On the bacterial molybdopterin synthase sulfur carrier subunit, the site considered here mixes two kinds of chemistry. Phe9, Phe58, Val72, Ile74 and Ile77 offer greasy surface, while Glu7, Asp56, Glu57 and Arg70 bring charge. A binder has to cover the first without leaving the second unanswered.

The target's sequence: MFNVTVEYFASLREQSGVDQEQVQVRARNYLELYRELQSKHGFDLDAAHVQVAVNDEFTLMSHPVQEGVRVVFIPPIAGG

The binder is a nanobody, a single antibody domain that makes contact mainly through three loops, CDR1 to CDR3. Residues are numbered sequentially along each chain.

The starting nanobody: QVQLVESGGGLVQAGGSLRLSCAASRSDIYILRMGWYRQAPGKQRELVADITRGGKINYADSVKGRFTIARDNAKNTAYLQMNSLKPEDTAVYYCNANLVGDGARELWGQGTQVTVSS

A model of the two together, with the target as the first chain:
């Protein structure tokens, strides 16, 4: 079990309805974490199109979840 | 697409102050880190200061205590307050940002001249 703070940005903020939430999760990596939250909130974006930053550093979705981190899932930038 | 818009440079007497601003052209992008590098003629570009979205700050030793960096996350804008300016601070100051949303990307502004006369 990991305690993490998840920040939502752009379309994911809109679809979740919150700016951030604290969650306790068993997810082993950020891909699994995204899919759990996608199911909870009904996110439209497939995980393959979403990137993650952890404690203000770009992080691979395959990276293991760590206790107490702040996580933000970042959808693709809309074209100009 | 996404641009960094810089302002605030100029000519100032030693001991004076200037405030630089750097705004991303869009507020709907996630910027991990914003800051400034500077480059004087014949020298390598060096970090001056940067700040993360969460508020973690780094300063070059040469500017600690004289320069202050801040950011407004809602506007994707960073500010560099430069006090007690010295002739050796004369350089072109380049805004730099690291963003995510189409892979990790680095953006550079076009640069702002700061000239400190003795």
């Amino acid at each position: 079990m990991f305690n993490v703070t998840v920040e939502y940005f752009a379309s994911l903020r809109e679809q979740s309805g919150v700016d951030q939430e604290q969650v306790q999760v068993r997810a082993r990596n950020y891909l699994e974490l995204y899919r759990e939250l996608q199911s909870k909130h009904g996110f439209d974006l497939d995980a393959a199109h979403v990137q993650v930053a952890v404690n203000d550093e770009f992080t691979l979705m395959s990276h293991p979840v760590q206790e107490g981190v702040r996580v933000v899932f970042i959808p693709p930038i809309a074209g100009g | 697409q996404v641009q960094l818009v810089e302002s605030g440079g100029g000519l100032v007497q030693a001991g004076g102050s200037l405030r630089l601003s750097c705004a991303a052209s869009r507020s709907d992008i996630y910027i991990l880190r914003m800051g400034w590098y500077r480059q004087a003629p014949g020298k390598q570009r060096e970090l001056v200061a940067d700040i993360t979205r969460g508020g973690k700050i780094n300063y070059a030793d040469s500017v600690k205590g004289r320069f202050t960096i801040a950011r407004d996350n809602a506007k994707n804008t960073a500010y560099l307050q430069m006090n007690s300016l010295k002739p050796e601070d004369t350089a072109v100051y380049y805004c730099n940002a690291n963003l995510v949303g189409d892979g990790a990307r680095e953006l550079w502004g076009q640069g702002t001249q700061v000239t400190v006369s003795s």

All structures and all changes in binding here are computed, not measured. In the starting model, CDR1 lays Tyr30 and Leu32 over greasy target surface and pairs Arg33 with Glu57. CDR2 reaches Asp56 and Glu7, and CDR3 places Val100 against Gln51, Phe58 and Ile74. Each round changes one or two residues of the template, the best design so far.

With Y30T in CDR1, is binding to the target tightened or loosened?

Prediction: loosened, by the look of it. In the template, the binder's Tyr30 lies against the target's Phe9, Val72 and Ile74. Threonine is much smaller and has no aromatic ring, so it probably covers less of that greasy patch, though its own pose is uncertain. The template stays as it is.

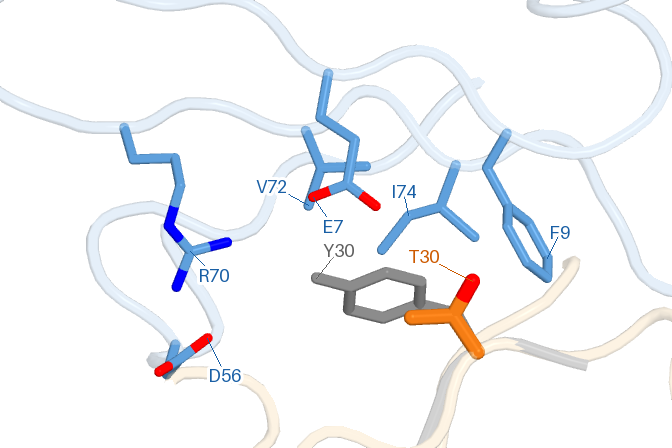
Y30T near the target's Phe9, Val72 and Ile74, with the old side chain in gray, the new one in orange and the target's residues in blue, the variant laid onto the earlier design's pose. Each close-up shows one of several predicted models, with close polar atoms joined by dashes; the text follows the consensus of the predictions, so the two can differ.

Is the L32F variant, also changed in CDR1, a stronger binder?

Prediction: no, it's a weaker binder. Leu32 of the binder sits against the target's Asp56 and Phe58. Phenylalanine is just as greasy but bulkier, so size is the likelier problem. The model doesn't place the new ring confidently, and Leu32 stays.

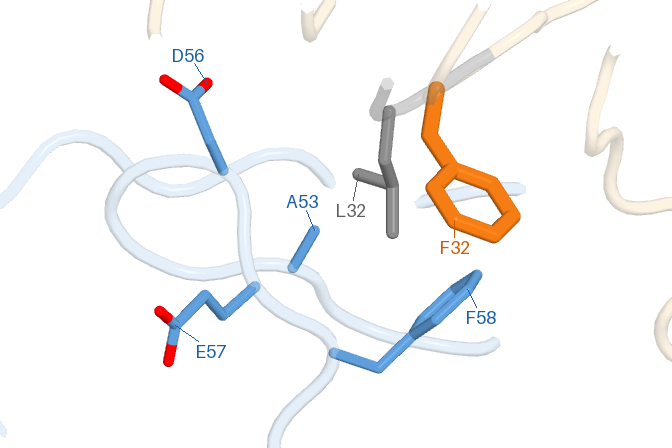
L32F beside the target's Asp56, Glu57 and Phe58.

Thinking about R33G for the binder, at the end of CDR1. Worth it?

Prediction: probably not; binding is predicted to fall, and by a lot. Arg33 forms a salt bridge with the target's Glu57. Glycine has no side chain and no charge, so the substitution removes that pairing, which plausibly explains the large loss. The template keeps Arg33.

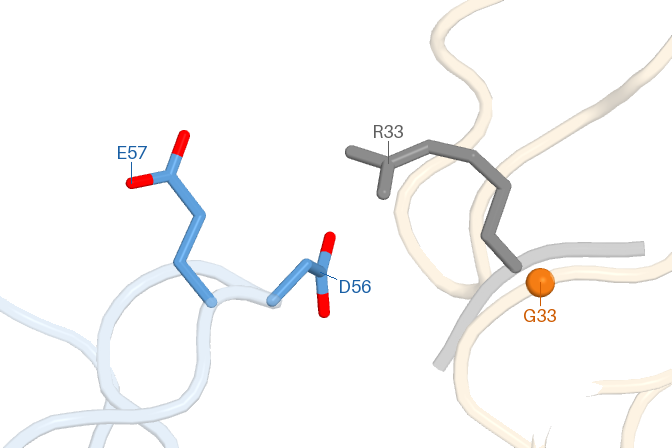
R33G facing the target's Asp56 and Glu57.

Does the I29Y and L32R variant, with both substitutions in CDR1, still hold onto the target as well as before?

Prediction: no, it holds on less well. Ile29 touches the target's Ile77, and Leu32 covers Asp56 and Phe58. Tyrosine is larger than isoleucine, and arginine swaps a greasy side chain for a charged one. Either could hurt, but neither new pose is confident and the round can't divide the blame. The template is unchanged.

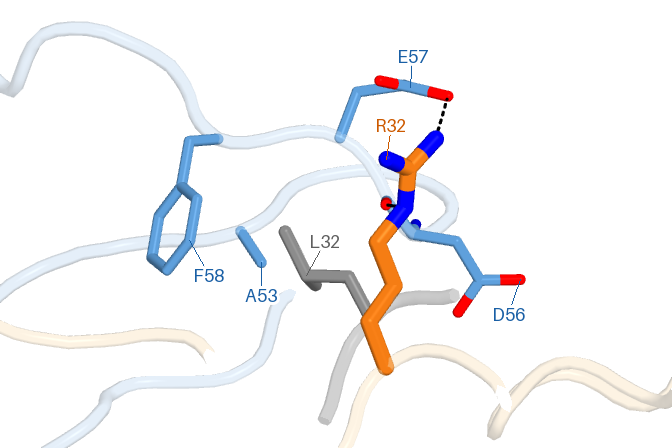
L32R, one of this round's two substitutions, near the target's Asp56, Glu57 and Phe58.

With Y30H, is binding to the target tightened or loosened?

Prediction: loosened, by the look of it, and heavily. Position 30 again faces Phe9, Val72 and Ile74 of the target. Histidine keeps an aromatic ring, but a smaller and more polar one, which probably suits this greasy patch poorly. Its placement is uncertain, and Tyr30 stays.

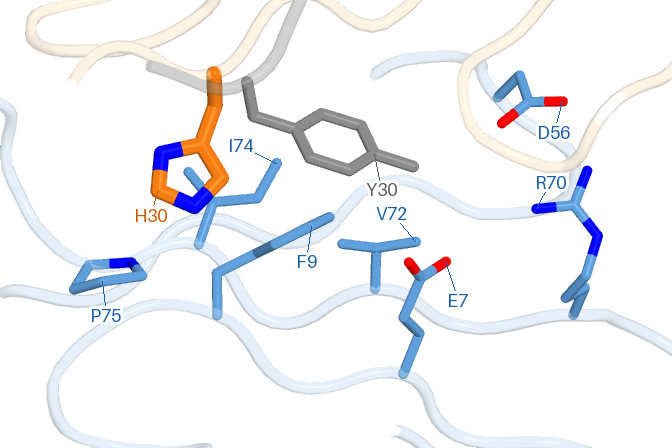
Y30H near the target's Phe9, Val72 and Ile74.

Is the I29V and G54L variant, changed in CDR1 and CDR2, a stronger binder?

Prediction: yes, stronger. Val29 still touches the target's Ile77, as Ile29 did. At position 54, the backbone keeps its hydrogen bond to Asp56, while the new leucine side chain adds contact with Asn55, Asp56 and Arg70. That extra coverage is a likely source of the gain, although the two substitutions were not tested apart. Both join the template.

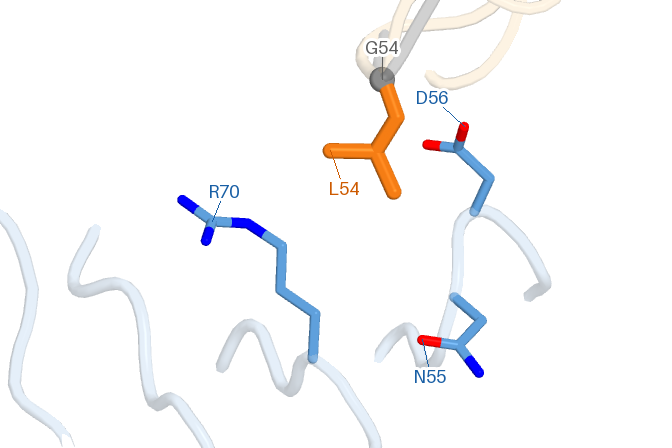
G54L against the target's Asn55, Asp56 and Arg70.

Thinking about A104L for the binder, in CDR3. Worth it?

Prediction: probably, yes. A gain in binding is predicted. In the current template Ala104 has no steady contact with the target; Leu104 settles against Phe58. The model also loses two backbone hydrogen bonds, from Gly101 to Ile77 and from Asp102 to Gln51. The new greasy contact presumably outweighs them, and Leu104 is carried forward.

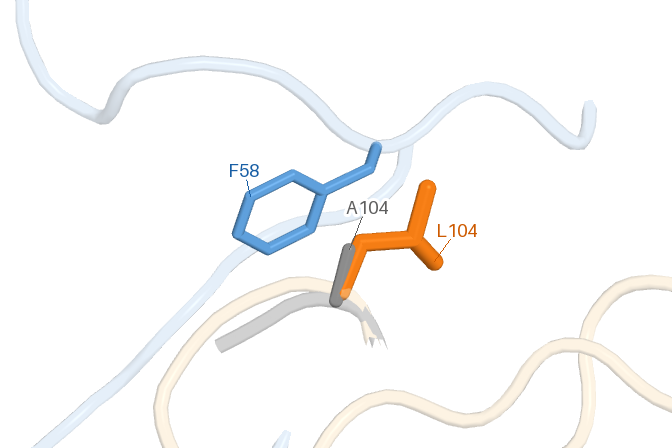
A104L reaching the target's Phe58.

Does the G55E and V100K variant, changed in CDR2 and CDR3, still hold onto the target as well as before?

Prediction: no, it holds on far less well. Gly55 makes little contact with Asp56, and Glu55 makes no steady contact at all. Lys100 still touches the target's Gln51 and Phe58 but loses Ile74, and Gly103 loses its backbone hydrogen bond to Gln51. A charged side chain in place of greasy Val100 is a plausible cause, but Glu55 also adds charge, near Asp56. The template stands.

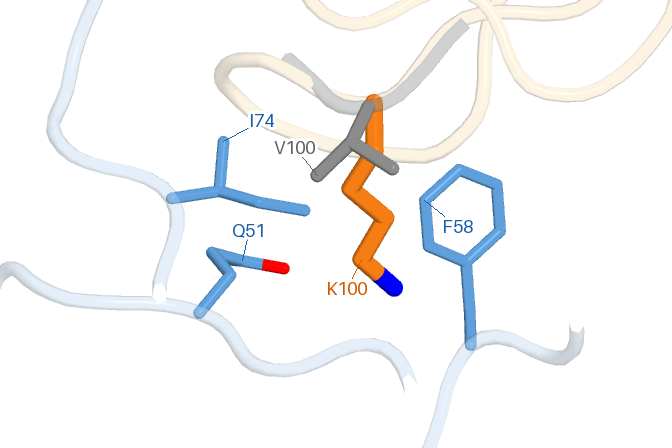
V100K near the target's Gln51, Phe58 and Ile74.

With Y30R and L104A together, is binding to the target tightened or loosened?

Prediction: loosened, by the look of it, and by a wide margin. Arginine puts a charge where Tyr30 met Phe9, Val72 and Ile74, and alanine gives up most of the side chain that Leu104 rests on Phe58. Both changes probably cost greasy contact, in shares that can't be separated. Neither new residue has a confident pose, and neither is kept.

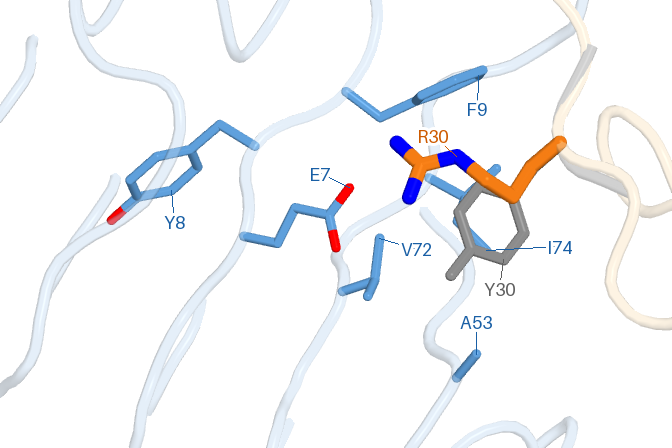
Y30R near the target's Phe9, Val72 and Ile74, laid onto the earlier design's pose.

Is the S27Y and Y30V variant, with both substitutions in CDR1, a stronger binder?

Prediction: no, it's a weaker binder. Val30 still touches Phe9 and Ile74 but loses Val72, while Tyr27 finds no steady contact. Leu32, Arg53 and Leu99 each gain a contact elsewhere, yet the prediction still falls. Valine is greasy but smaller than tyrosine, so lost coverage may be part of the reason. The template is untouched.

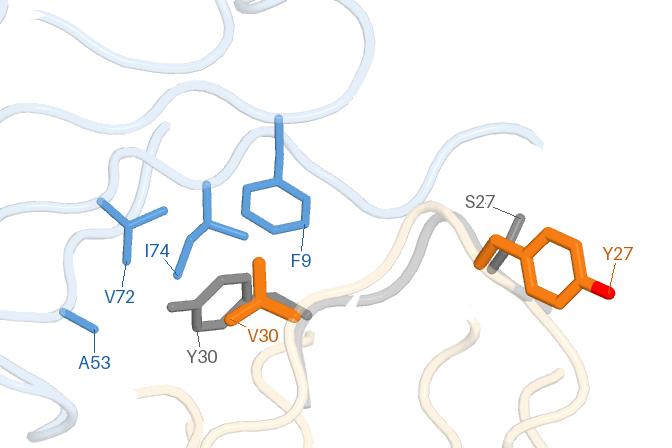
Y30V and S27Y near the target's Phe9, Val72 and Ile74.

Thinking about V100I for the binder, in CDR3. Worth it?

Prediction: not for binding; no change expected. Ile100 touches the same three target residues as Val100: Gln51, Phe58 and Ile74. The two side chains are both greasy and close in size, which fits the flat result. Val100 remains in the template.

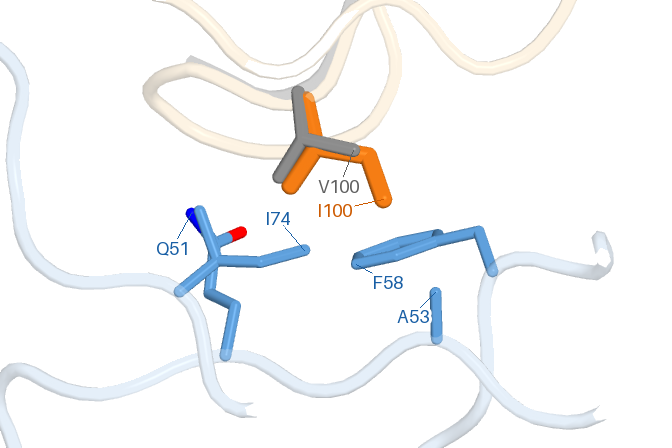
V100I against the target's Gln51, Phe58 and Ile74.

Does the Y30F and G101L variant, changed in CDR1 and CDR3, still hold onto the target as well as before?

Prediction: yes, and even better. Phe30 keeps Phe9, Val72 and Ile74 and adds Ala53. Leu101 keeps the backbone hydrogen bond to Gln51 and adds contact with Ile77, which Arg26 and Asp28 now touch too. Both substitutions add greasy surface against a greasy patch, a likely help, but their shares are unknown. Both enter the template.

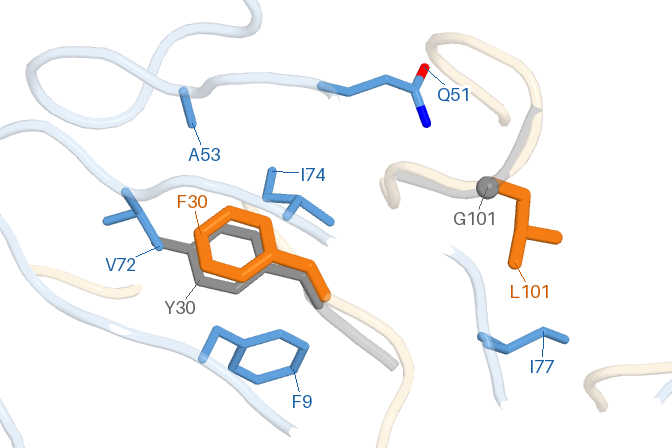
Y30F and G101L near the target's Phe9, Ala53, Ile74 and Ile77.

With L32G and L54F, is binding to the target tightened or loosened?

Prediction: loosened, by the look of it, and severely. Gly32 has no side chain to replace Leu32's contact with Asp56 and Phe58. Phe54 keeps Asp56 but loses Asn55 and Arg70, and Arg26 and Asp28 lose contacts near the target's Ile77. The missing leucine at 32 probably matters, though Phe54 may contribute. The template holds.

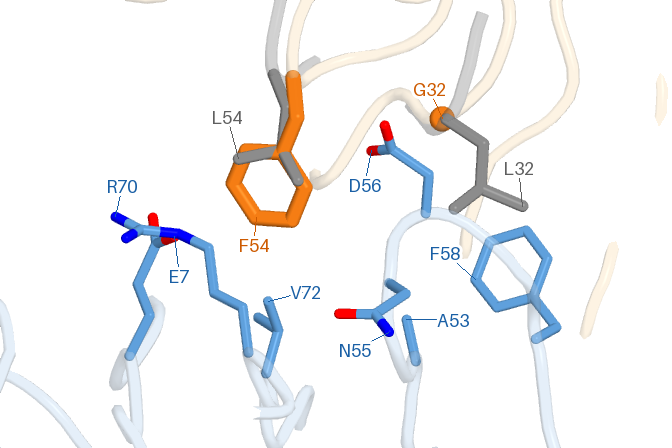
L54F and L32G near the target's Asp56, Phe58 and Arg70.

Is the V29I and L54F variant a stronger binder?

Prediction: no, it's a weaker binder. Ile29 still touches Ile77, as Val29 does. Phe54 meets Asp56, Arg70 and Val72 but loses Asn55 and its backbone hydrogen bond to Asp56. Several contacts appear elsewhere, while Arg26 and Asp28 let go of Ile77. The bulkier ring at 54 may fit less well, but the pair isn't separated. Val29 and Leu54 stay.

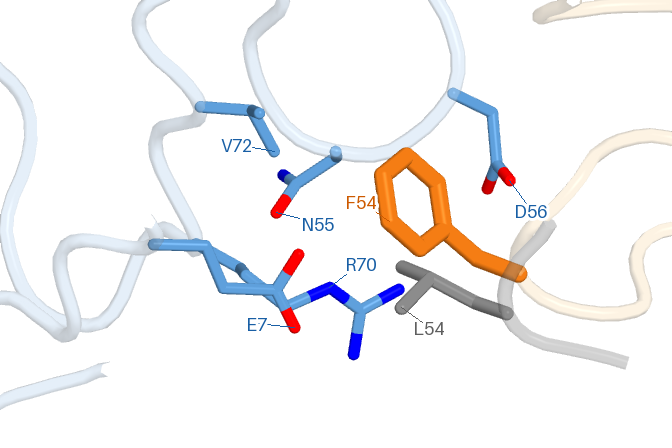
L54F near the target's Asn55, Asp56, Arg70 and Val72.

Thinking about F30N and L32M for the binder. Worth it?

Prediction: probably not; binding is predicted to fall steeply. Asparagine is polar, a likely mismatch for the patch of Phe9, Ala53, Val72 and Ile74 that Phe30 covers. Methionine is still greasy, so its effect beside Asp56 and Phe58 is harder to judge. Neither pose is confident, and the template doesn't change.

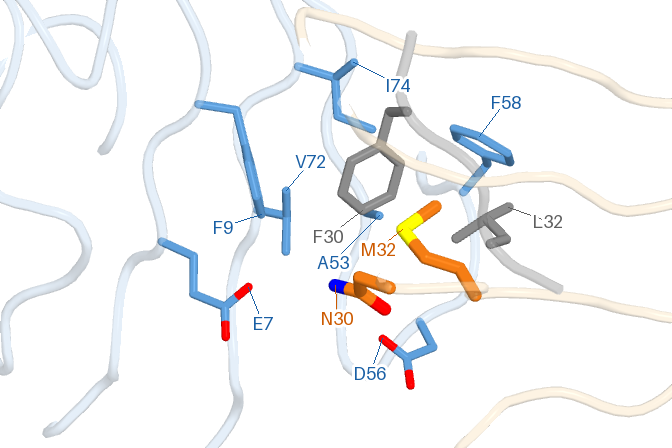
L32M and F30N near the target's Phe9, Asp56, Phe58 and Ile74.

Does the F30R and L32F variant still hold onto the target as well as before?

Prediction: no, it holds on much less well. Arginine replaces Phe30's greasy ring with a charged chain, and Phe32 puts a bulkier group where Leu32 meets Asp56 and Phe58. The charge at 30 is a likely contributor, but both changes may cost binding. With no confident pose for either, the template stays.

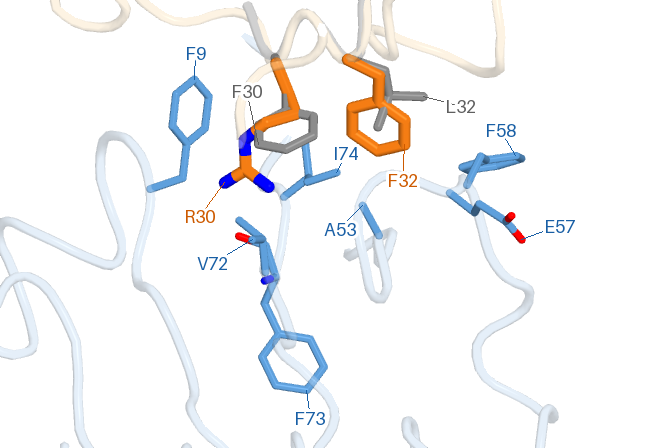
F30R and L32F near the target's Phe9, Phe58, Val72 and Ile74, laid onto the earlier design's pose.

With F30V and L54N, is binding to the target tightened or loosened?

Prediction: loosened, by the look of it, and by a large amount. Valine is smaller than the phenylalanine that covers Phe9, Ala53, Val72 and Ile74. Asparagine is more polar than the leucine that rests on Asn55, Asp56 and Arg70. Both swaps shrink greasy surface, a plausible shared cause, but the new poses are uncertain. Neither is adopted.

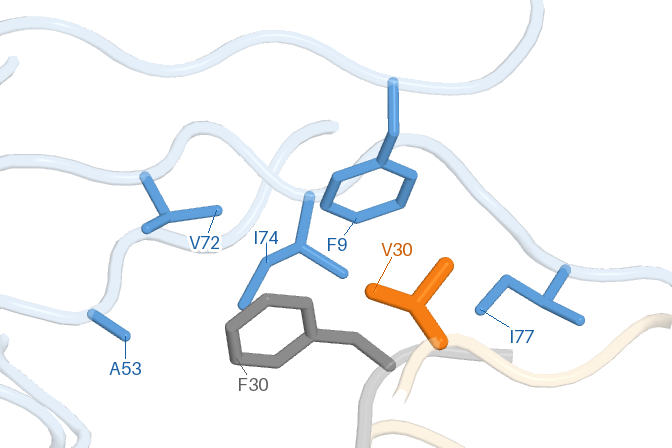
F30V near the target's Phe9, Ala53, Val72 and Ile74.

Is the L104R variant, changed in CDR3, a stronger binder?

Prediction: no, it's a far weaker binder. Leu104 rests on the target's Phe58; Arg104 finds no steady contact. Val100 also loses Ile74, and Leu101 loses its backbone hydrogen bond to Gln51. A charged side chain is probably a poor partner for this greasy spot. Leu104 is retained.

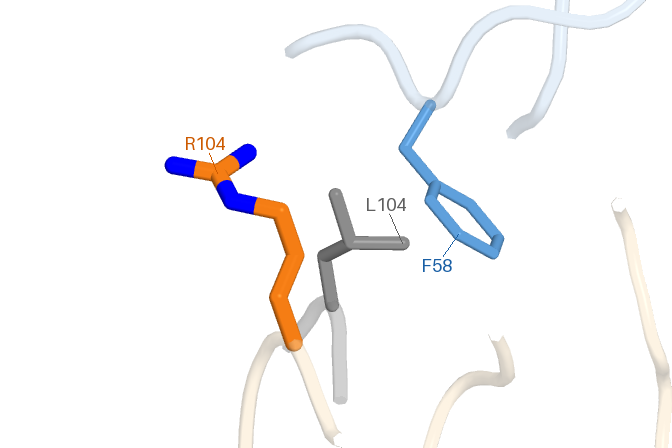
L104R beside the target's Phe58.

Thinking about V29T and G103E for the binder, in CDR1 and CDR3. Worth it?

Prediction: not for binding; no change expected. Thr29 still touches Ile77. Glu103 loses the backbone hydrogen bond that Gly103 makes to Gln51, while Leu101 gains one with Ile77. Other contacts come and go around them, so gains and losses may roughly cancel. The template remains.

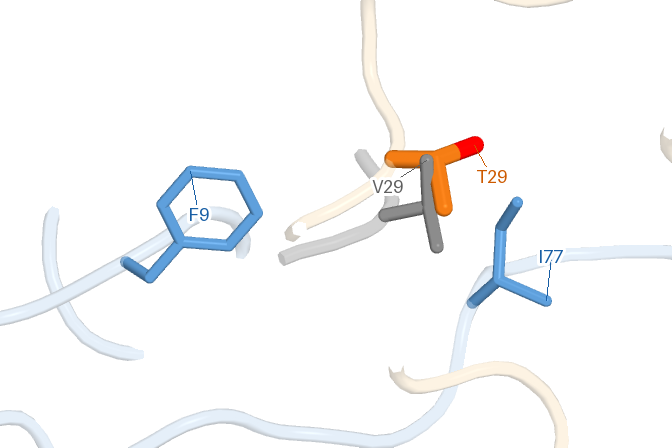
V29T near the target's Phe9 and Ile77.

The overall best is therefore the design that took its last changes from Y30F and G101L. It carries I29V, Y30F, G54L, G101L and A104L, and is predicted to bind far better than the starting nanobody.

The final nanobody: QVQLVESGGGLVQAGGSLRLSCAASRSDVFILRMGWYRQAPGKQRELVADITRLGKINYADSVKGRFTIARDNAKNTAYLQMNSLKPEDTAVYYCNANLVLDGLRELWGQGTQVTVSS

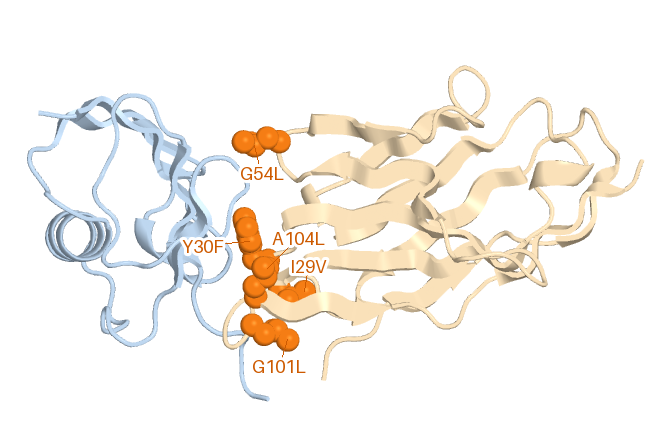
The whole final complex, with the target in pale blue, the binder in pale orange and the side chains that differ from the start as orange spheres.

What does this target want from a binder? The predictions favor a broad greasy surface with a few well-placed charges. Position 30 carries much of the interface: it calls for a large aromatic side chain, Tyr or Phe, against Phe9, Val72 and Ile74. Thr and His fall short there on their own, and every variant with Val, Asn or Arg there also loses, though always alongside a second change.

Position 32 favors leucine beside Asp56 and Phe58. Phenylalanine alone is predicted to weaken binding, and the paired trials of Arg, Gly and Met offer no better choice. Position 104 favors leucine on Phe58, and arginine should be avoided. At position 100, Val and Ile serve equally well, while Lys appears only in a losing pair.

Position 54 seems to suit leucine, which came in with I29V; Phe and Asn both appear in losing pairs. Position 29 looks tolerant of small side chains, since Val and Thr both keep contact with Ile77. Leucine at 101 is promising but was never tested apart from Y30F.

As for charge, keep Arg33 opposite Glu57: its loss is predicted to be costly. Arg53, paired with Glu7, and Thr52, bonded to Asp56, are in place throughout but were never varied, so their importance is only suggested by their contacts.